Student: The target is a heavy-metal-associated domain-containing protein from Alkalihalobacillus, possibly just one domain of it. The site combines loop and helix near its N-terminus with nearby strands, and the binder is a nanobody.

Target sequence: MGILIERMCGVEERCEMVEETTIAIKGMTSYQCHSTIRSALLDLAGVFAVEIYLDEEKGVITYDENKVSINELTSLIQRKGYDVE

Starting nanobody: EVQLVESGGGLVQPGGSLRLSCAASGYIPSHWVMGWYRQAPGKGREFVAAIIGNKLPFYADSVKGRFTISRDNSKNTVYLQMNSLRAEDTAVYYCAAWRVKSGTPDYWGQGTQVTVSS

The predicted pose of the binder on its target:
């Protein structure tokens, strides 16, 4: 049985609602912004991985959509002082 | 281009343990999946275990409770601790890496042989 994350949802056990979203994040001007945003997002329950791309002004987040919403992700980023598009 | 290199394979008795390692030659973003597949002689390649970041592991039913996957993102390395090994675990074990949305592994290692025999 070859397995990808989505195919694990079809196995007998629990389907994890693993989603990947890309959020545009404006105002990231240094690597310190990278660390601050990444750490804050990873502290949320249901966030599994975060990669920040400063040059592309975006973050890629892997999360459980049943535990955290895109609105919660974007609100946290905005509370840290960055615009989200 | 990323290369994945497995190590830690070998010959072991039934009931024994082995720890496989897979080091990537370049950066693997933390949102990528890293994992292990295996292929026994005459059979297709089958999923063994995968992990997202260093937090969310997945296992094939045949290895749950016996194998543990872990990942050290700072070293670009994924590990597979294999306990209570059985003859049916004999295979070439391949490291793999992919995006969640890719559907199939984007990178494969060359494989390391694991043989479980009396």
């Amino acid at each position: 049985m070859g397995i990808l994350i989505e195919r694990m949802c079809g196995v007998e056990e629990r389907c994890e609602m693993v989603e990947e979203t890309t959020i545009a994040i404006k105002g990231m001007t240094s690597y310190q912004c990278h660390s601050t945003i990444r750490s804050a997002l990873l502290d949320l329950a249901g966030v599994f991985a975060v990669e920040i791309y400063l040059d592309e002004e975006k973050g890629v987040i892997t999360y459980d959509e049943n535990k955290v919403s895109i609105n919660e992700l974007t609100s946290l980023i905005q509370r840290k002082g960055y615009d989200v598009e | 281009e990323v290369q994945l290199v497995e190590s830690g394979g070998g010959l072991v008795q039934p009931g024994g343990s082995l720890r496989l390692s897979c080091a990537a030659s370049g950066y693997i973003p933390s949102h990528w999946v890293m994992g292990w597949y295996r292929q026994a002689p005459g059979k297709g390649r089958e999923f063994v275990a995968a992990i997202i970041g260093n937090k969310l592991p997945f296992y094939a039913d045949s290895v749950k409770g016996r194998f543990t996957i872990s990942r050290d993102n700072s070293k670009n390395t994924v590990y597979l601790q294999m306990n209570s090994l059985r003859a049916e675990d004999t295979a070439v074990y391949y490291c793999a890496a992919w995006r969640v949305k890719s559907g199939t592994p984007d990178y494969w290692g060359q494989g390391t042989q694991v043989t479980v025999s009396s």

How should I read the outcomes?

Tutor: All structures and outcomes here are computed from models of the interface, not measured.

Student: What do P57Q in the binder's CDR2 and R99G and V100W in CDR3 do?

Tutor: This design is predicted to bind far better than the start, which has no reliable docking position. Binder W100 rests against target C15 and V18, the backbone of binder Q57 hydrogen-bonds to target R14, and G99 makes no consistent contact. Tryptophan may cover that hydrophobic patch better than valine, and removing proline may free the backbone, but their effects cannot be separated. All three enter the baseline.

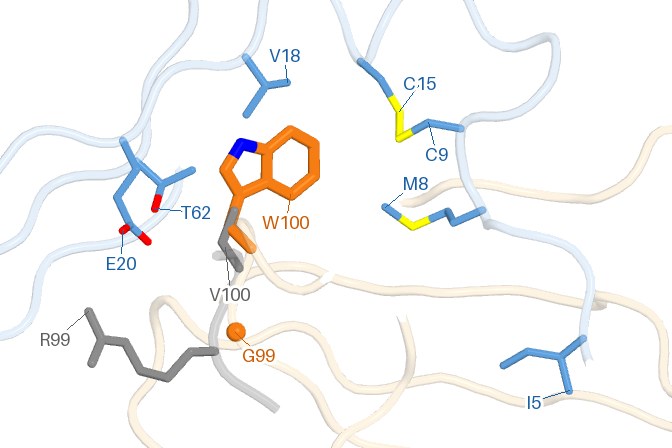
V100W and R99G near target C15, V18 and E20, with old side chains gray, new ones orange and target residues blue. These views use one predicted model apiece and draw its polar contacts as dashes; the description keeps to bonds found in a majority of the models.

Student: What about K55R in CDR2 with K101T in CDR3?

Tutor: Predicted binding is better, so both are kept. Binder K55 already touches target F48 and hydrogen-bonds to the backbone of target L42. Arginine preserves this, adds a bond to the target's V47 backbone and leans on L42, plausibly because its broad guanidinium group offers more donors. Binder position 101 only grazes target E20 either way. Elsewhere, binder R45 gains backbone pairing with target L4 and E6.

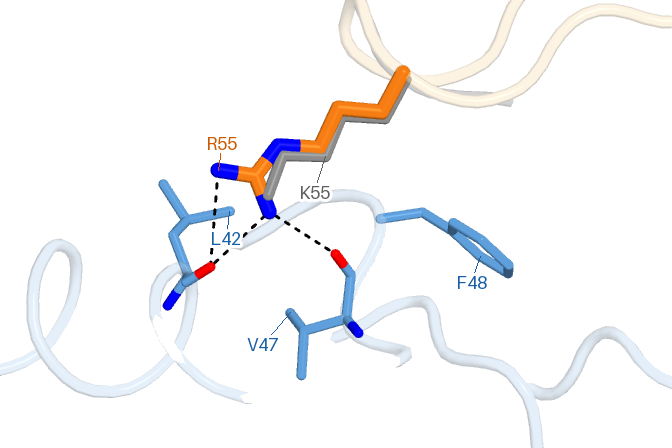
K55R beside target L42, V47 and F48.

Student: How do R55E and L56Y, both in CDR2, fare?

Tutor: They are predicted to bind far worse than the baseline, which stands. The nanobody no longer docks convincingly. Glutamate cannot donate the hydrogen bonds that arginine gives the target backbone, a likely cost, though replacing binder L56 against target F48 may also matter.

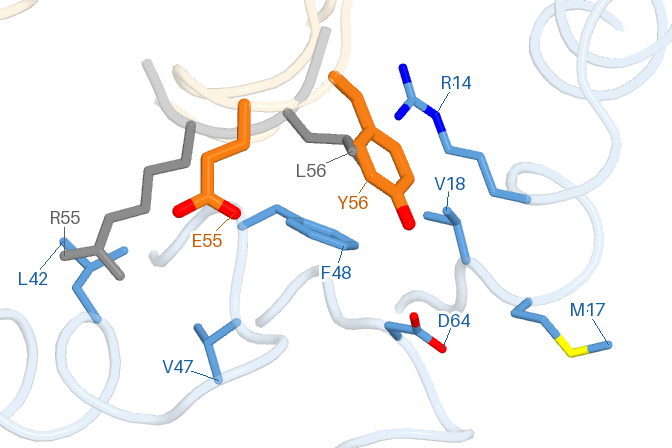
L56Y and R55E with target R14, V18, L42, V47 and F48.

Student: And Y27E, P29I and S30A in CDR1?

Tutor: Binding is expected to be far worse, with no dependable placement, so none is kept. All three original residues contact target E51, with Y27 and S30 hydrogen-bonding to it. Alanine removes a hydroxyl, while glutamate brings a negative charge toward an acidic partner. Either could undermine this patch.

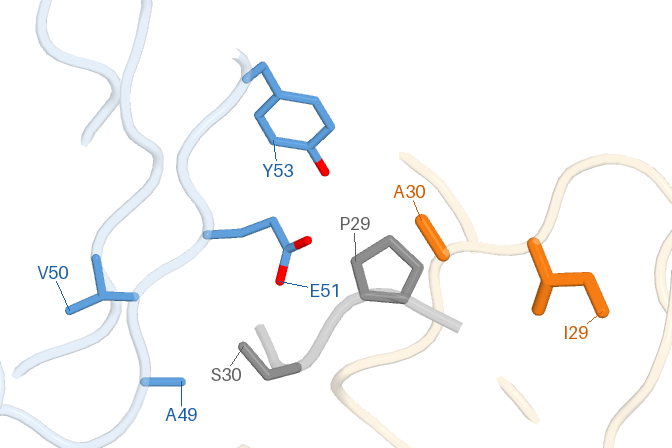
S30A and P29I overlaid on the baseline pose, near target V50, E51 and Y53.

Student: What happens with S30Y in CDR1 and Y59K in CDR2?

Tutor: This pair is predicted to bind far worse and is dropped. In the baseline, binder S30 hydrogen-bonds to target E51 and the V50 backbone, whereas binder Y59 merely brushes target E12. Tyrosine may be too large for the serine's niche, but the variant has no trustworthy pose to confirm that.

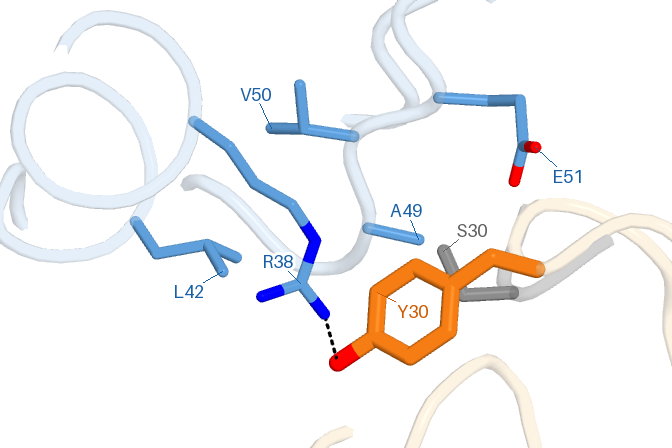
S30Y among target R38, L42, V50 and E51.

Student: Suppose S30N comes with W98P and T104H in CDR3?

Tutor: The prediction is far worse binding, with uncertain docking, and the baseline stays. Besides altering the serine, this replaces binder W98, which lies against target M8, and binder T104, which meets target R7. Proline removes a broad aromatic surface and could distort CDR3, so asparagine alone cannot be blamed.

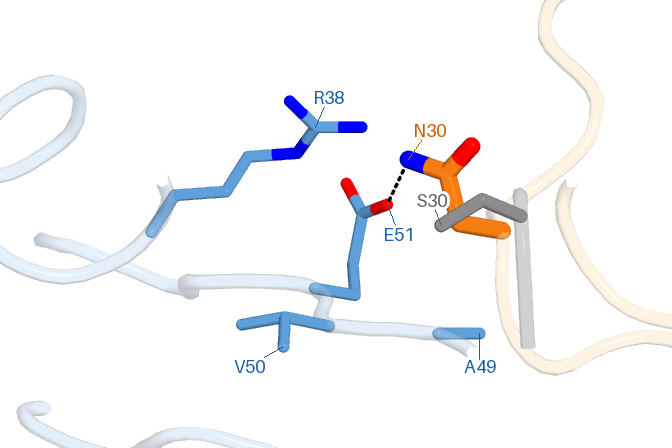
S30N near target R38, A49, V50 and E51.

Student: What of P29I in CDR1 with G53K and L56W in CDR2?

Tutor: That design is predicted to bind far worse and is set aside, with no clear binding position. In the baseline, binder P29 touches target E51, G53 skims target F48 and A49, and L56 sits against F48. Every replacement is larger, so crowding is a reasonable guess.

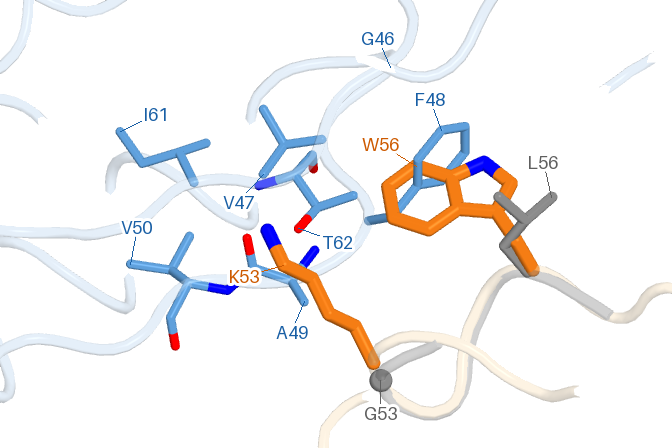
L56W and G53K overlaid on the baseline pose, near target V47, F48, A49 and T62.

Student: How about L56Y and F58W in CDR2, plus G103S in CDR3?

Tutor: Modelled binding is far worse, so the baseline holds. Binder Y56 keeps the contact with target F48 and adds V18 and hydrogen bonds to the R14 and C15 backbone. Binder S103 bonds through its backbone to target R7. However, binder position 58 trades target M8, E12 and R14 for I5 and C15, the nanobody shifts, and its framework Y37 loses target I5 and E6. The new bonds apparently do not repay that rearrangement.

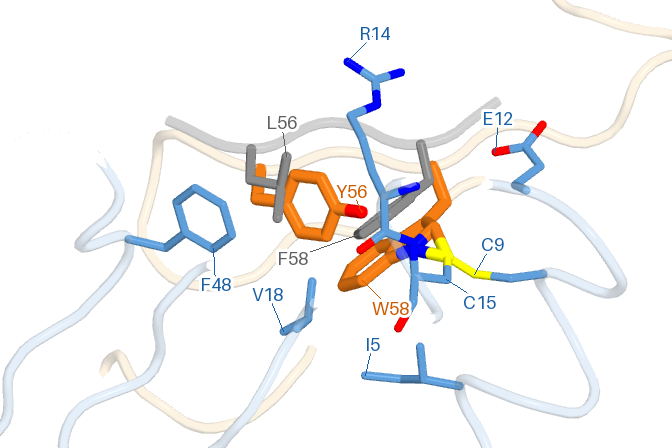
F58W and L56Y with target I5, R14, C15, V18 and F48.

Student: What follows from I52T and R55L in CDR2 with G103A in CDR3?

Tutor: They are predicted to bind far worse, without a settled pose, and are not retained. Leucine cannot reproduce binder R55's side-chain hydrogen bonds to target L42 and V47, and threonine offers less hydrophobic surface than binder I52 presents to target T62. Both are plausible costs, while G103 has only marginal contact to lose.

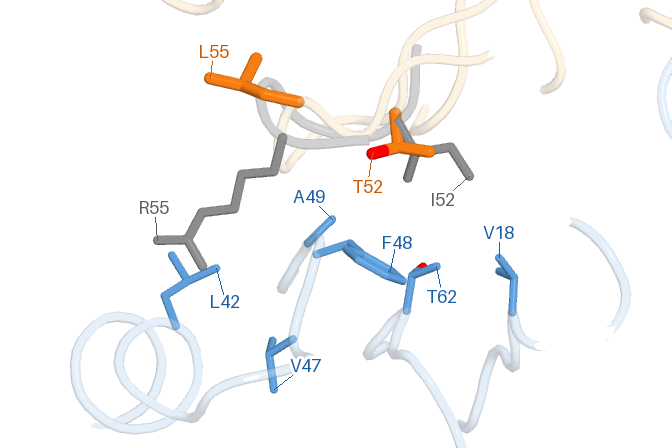
I52T and R55L overlaid on the baseline pose, near target L42, V47, F48 and T62.

Student: And G99R with G103D, both in CDR3?

Tutor: This design is predicted to bind better and becomes the baseline, restoring the original arginine at 99. Direct contacts do not explain it: R99 has no consistent partner, and D103, like glycine, only grazes target R7. Attraction between aspartate and that arginine is possible. Elsewhere, binder H31 gains packing against target Y53 and binder T104 against target I5, while binder F47 loses its packing against target E6.

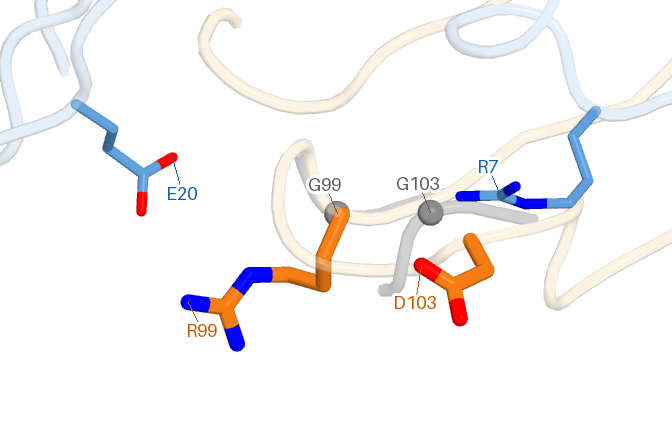
G103D and G99R with target R7 and E20.

Student: What do G53T and F58W in CDR2 give?

Tutor: They give far worse predicted binding, and neither is kept. Binder position 53 still just brushes target F48 and A49, but W58 retains only target M8, losing E12 and R14. The nanobody moves, and its Y37 and R45 lose hydrogen bonds to target E6 and L4, respectively. Both designs with F58W shift, suggesting that the larger ring fits poorly, though neither isolates it.

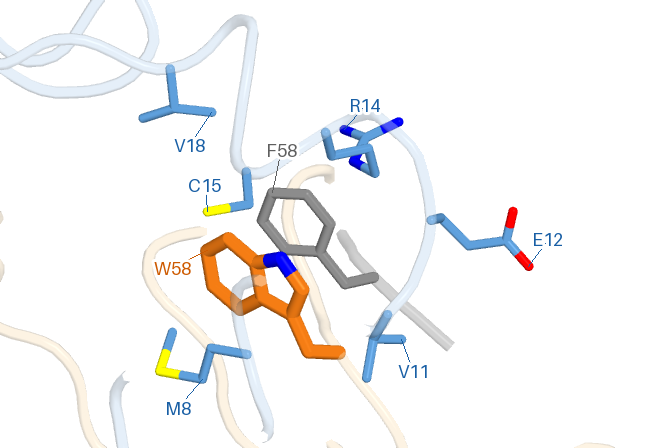
F58W beside target M8, E12, R14 and C15.

Student: How do R55K and Q57R in CDR2 work with D103R in CDR3?

Tutor: The combination is predicted to bind far worse, leaving the baseline unchanged. Locally, little explains this. Binder K55 keeps its hydrogen bonds but loses packing against target L42, R57 keeps the backbone bond to target R14, and R103 even gains a salt bridge with target E6. The cost may lie farther away, where binder H31 loses hydrogen bonds to target E20 and Y53, and binder Y37 loses target I5.

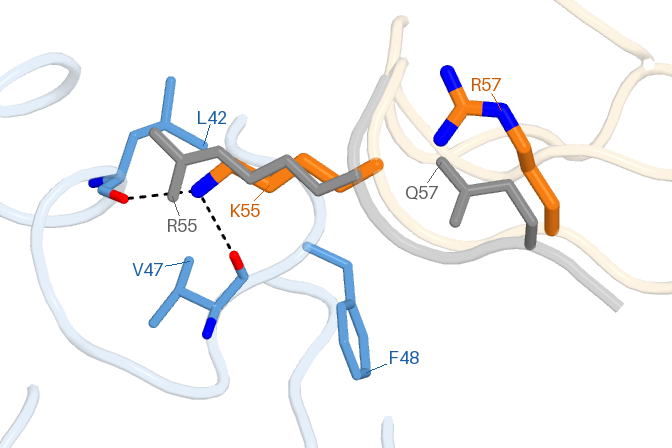
R55K and Q57R with target L42, V47 and F48.

Student: What about A50G and I52T in CDR2 with P105K in CDR3?

Tutor: Far worse binding is expected, with no credible docking, so these are discarded. Binder A50 and P105 only lightly touch target M8 and I5, respectively, but replacing them could loosen their loops. I52T again reduces the hydrophobic surface facing target T62, although its own share is unknown.

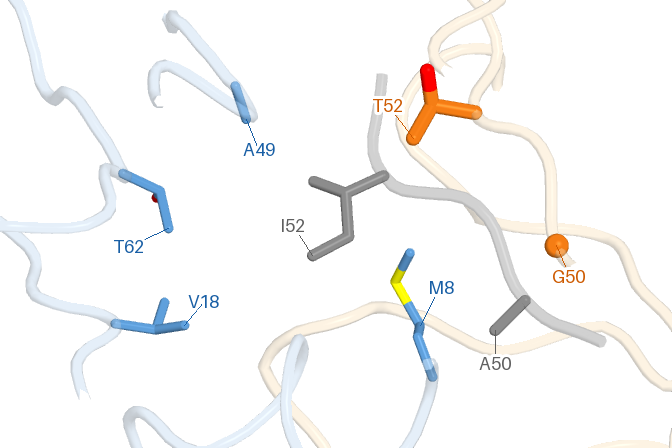
I52T and A50G near target M8, V18, A49 and T62.

Student: And S30G in CDR1 with R99P in CDR3?

Tutor: This design is predicted to bind worse and is not adopted. Binder G30 keeps a backbone hydrogen bond to target E51 but loses the serine's side-chain bonds to E51 and the V50 backbone. Neighbouring binder H31 also loses its bonds to target E20 and Y53. This suggests that the hydroxyl helps organize CDR1. Position 99 still has no regular contact, though proline could act through loop shape.

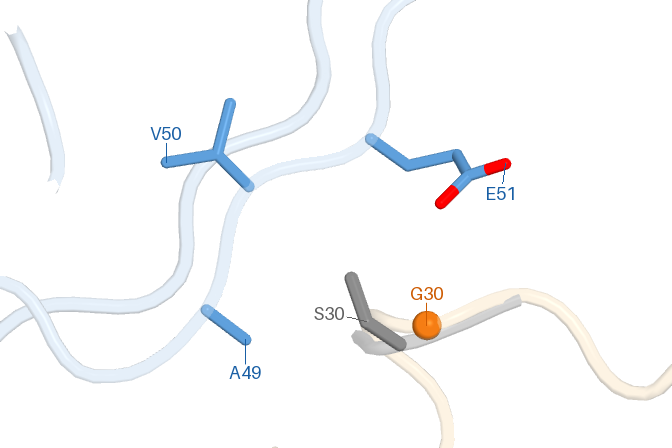
S30G beside target A49, V50 and E51.

Student: What happens with H31K in CDR1 and G53S in CDR2?

Tutor: Predicted binding is far worse, the placement becomes unreliable, and the baseline remains. Binder H31 hydrogen-bonds to target E20 and Y53 while nestling against E51, Y53 and V60. Lysine might seem suited to those acidic neighbours, but probably cannot match the ring's shape and bonding geometry. Serine at 53 may also crowd the interface.

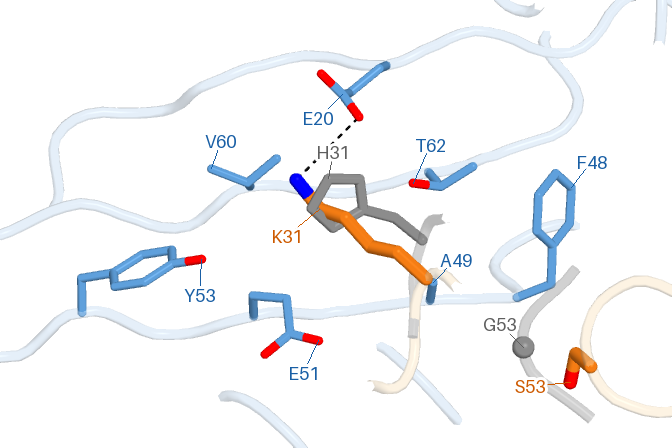
H31K and G53S with target E20, F48, E51, Y53 and V60.

Student: How do L56W and F58Y in CDR2 fare?

Tutor: They are predicted to bind far worse, with no well-defined pose, and are not kept. Binder L56 meets target F48, and binder F58 fits against target M8, E12 and R14. Extra bulk at 56 or an added hydroxyl at 58 may disturb that fit.

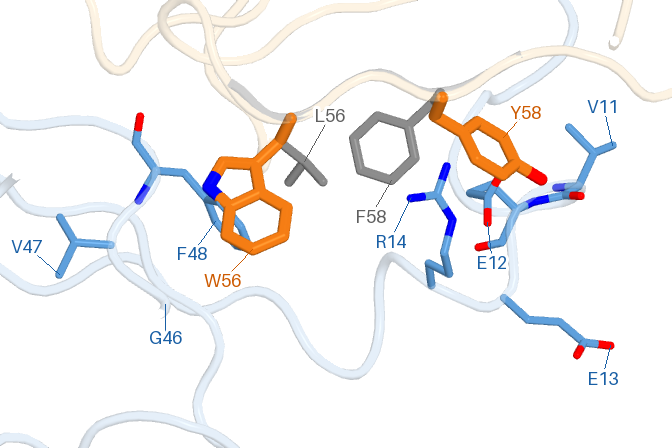
F58Y and L56W overlaid on the baseline pose, near target E12, R14 and F48.

Student: Which design is best overall?

Tutor: The one carrying K55R, P57Q, V100W, K101T and G103D. It is predicted to bind far better than the start, with moderate confidence in its modelled interface.

Its sequence: EVQLVESGGGLVQPGGSLRLSCAASGYIPSHWVMGWYRQAPGKGREFVAAIIGNRLQFYADSVKGRFTISRDNSKNTVYLQMNSLRAEDTAVYYCAAWRWTSDTPDYWGQGTQVTVSS

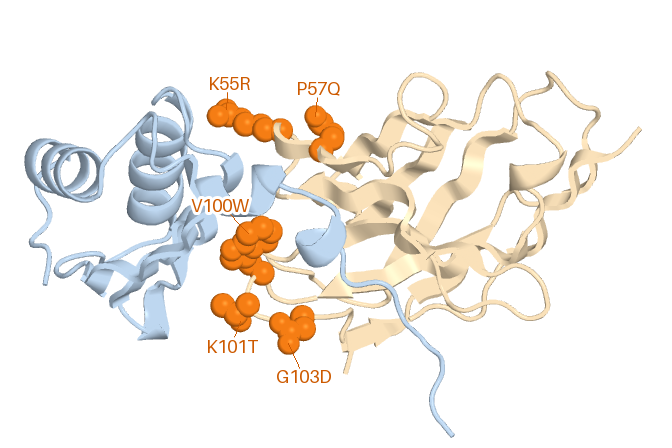
The whole final complex, with the target pale blue, the binder pale orange and side chains that differ from the start as orange spheres.

Student: So what does this target want from a binder?

Tutor: The predictions favor hydrogen-bonding side chains in CDR1: Y27 and a small S30 facing target E51, and H31 bridging target E20 and Y53. In CDR2, they favor R55 donating to the target's L42 and V47 backbone, with hydrophobic I52, L56 and F58 against target T62, F48 and M8, respectively. In CDR3, aromatic W98 covers target M8, and W100 covers target C9, C15, V18 and E20. Framework Y37, R45, F47 and W108 hold the target's N-terminal stretch through packing and hydrogen bonds to its backbone.

Because the mutations come in groups, these individual preferences are inferences. Still, the predictions favor avoiding extra bulk at binder positions 53, 56 and 58, replacement of S30 or H31, and loss of the donor at 55. They also favor preserving the existing network over adding a hydrogen bond or salt bridge at its expense.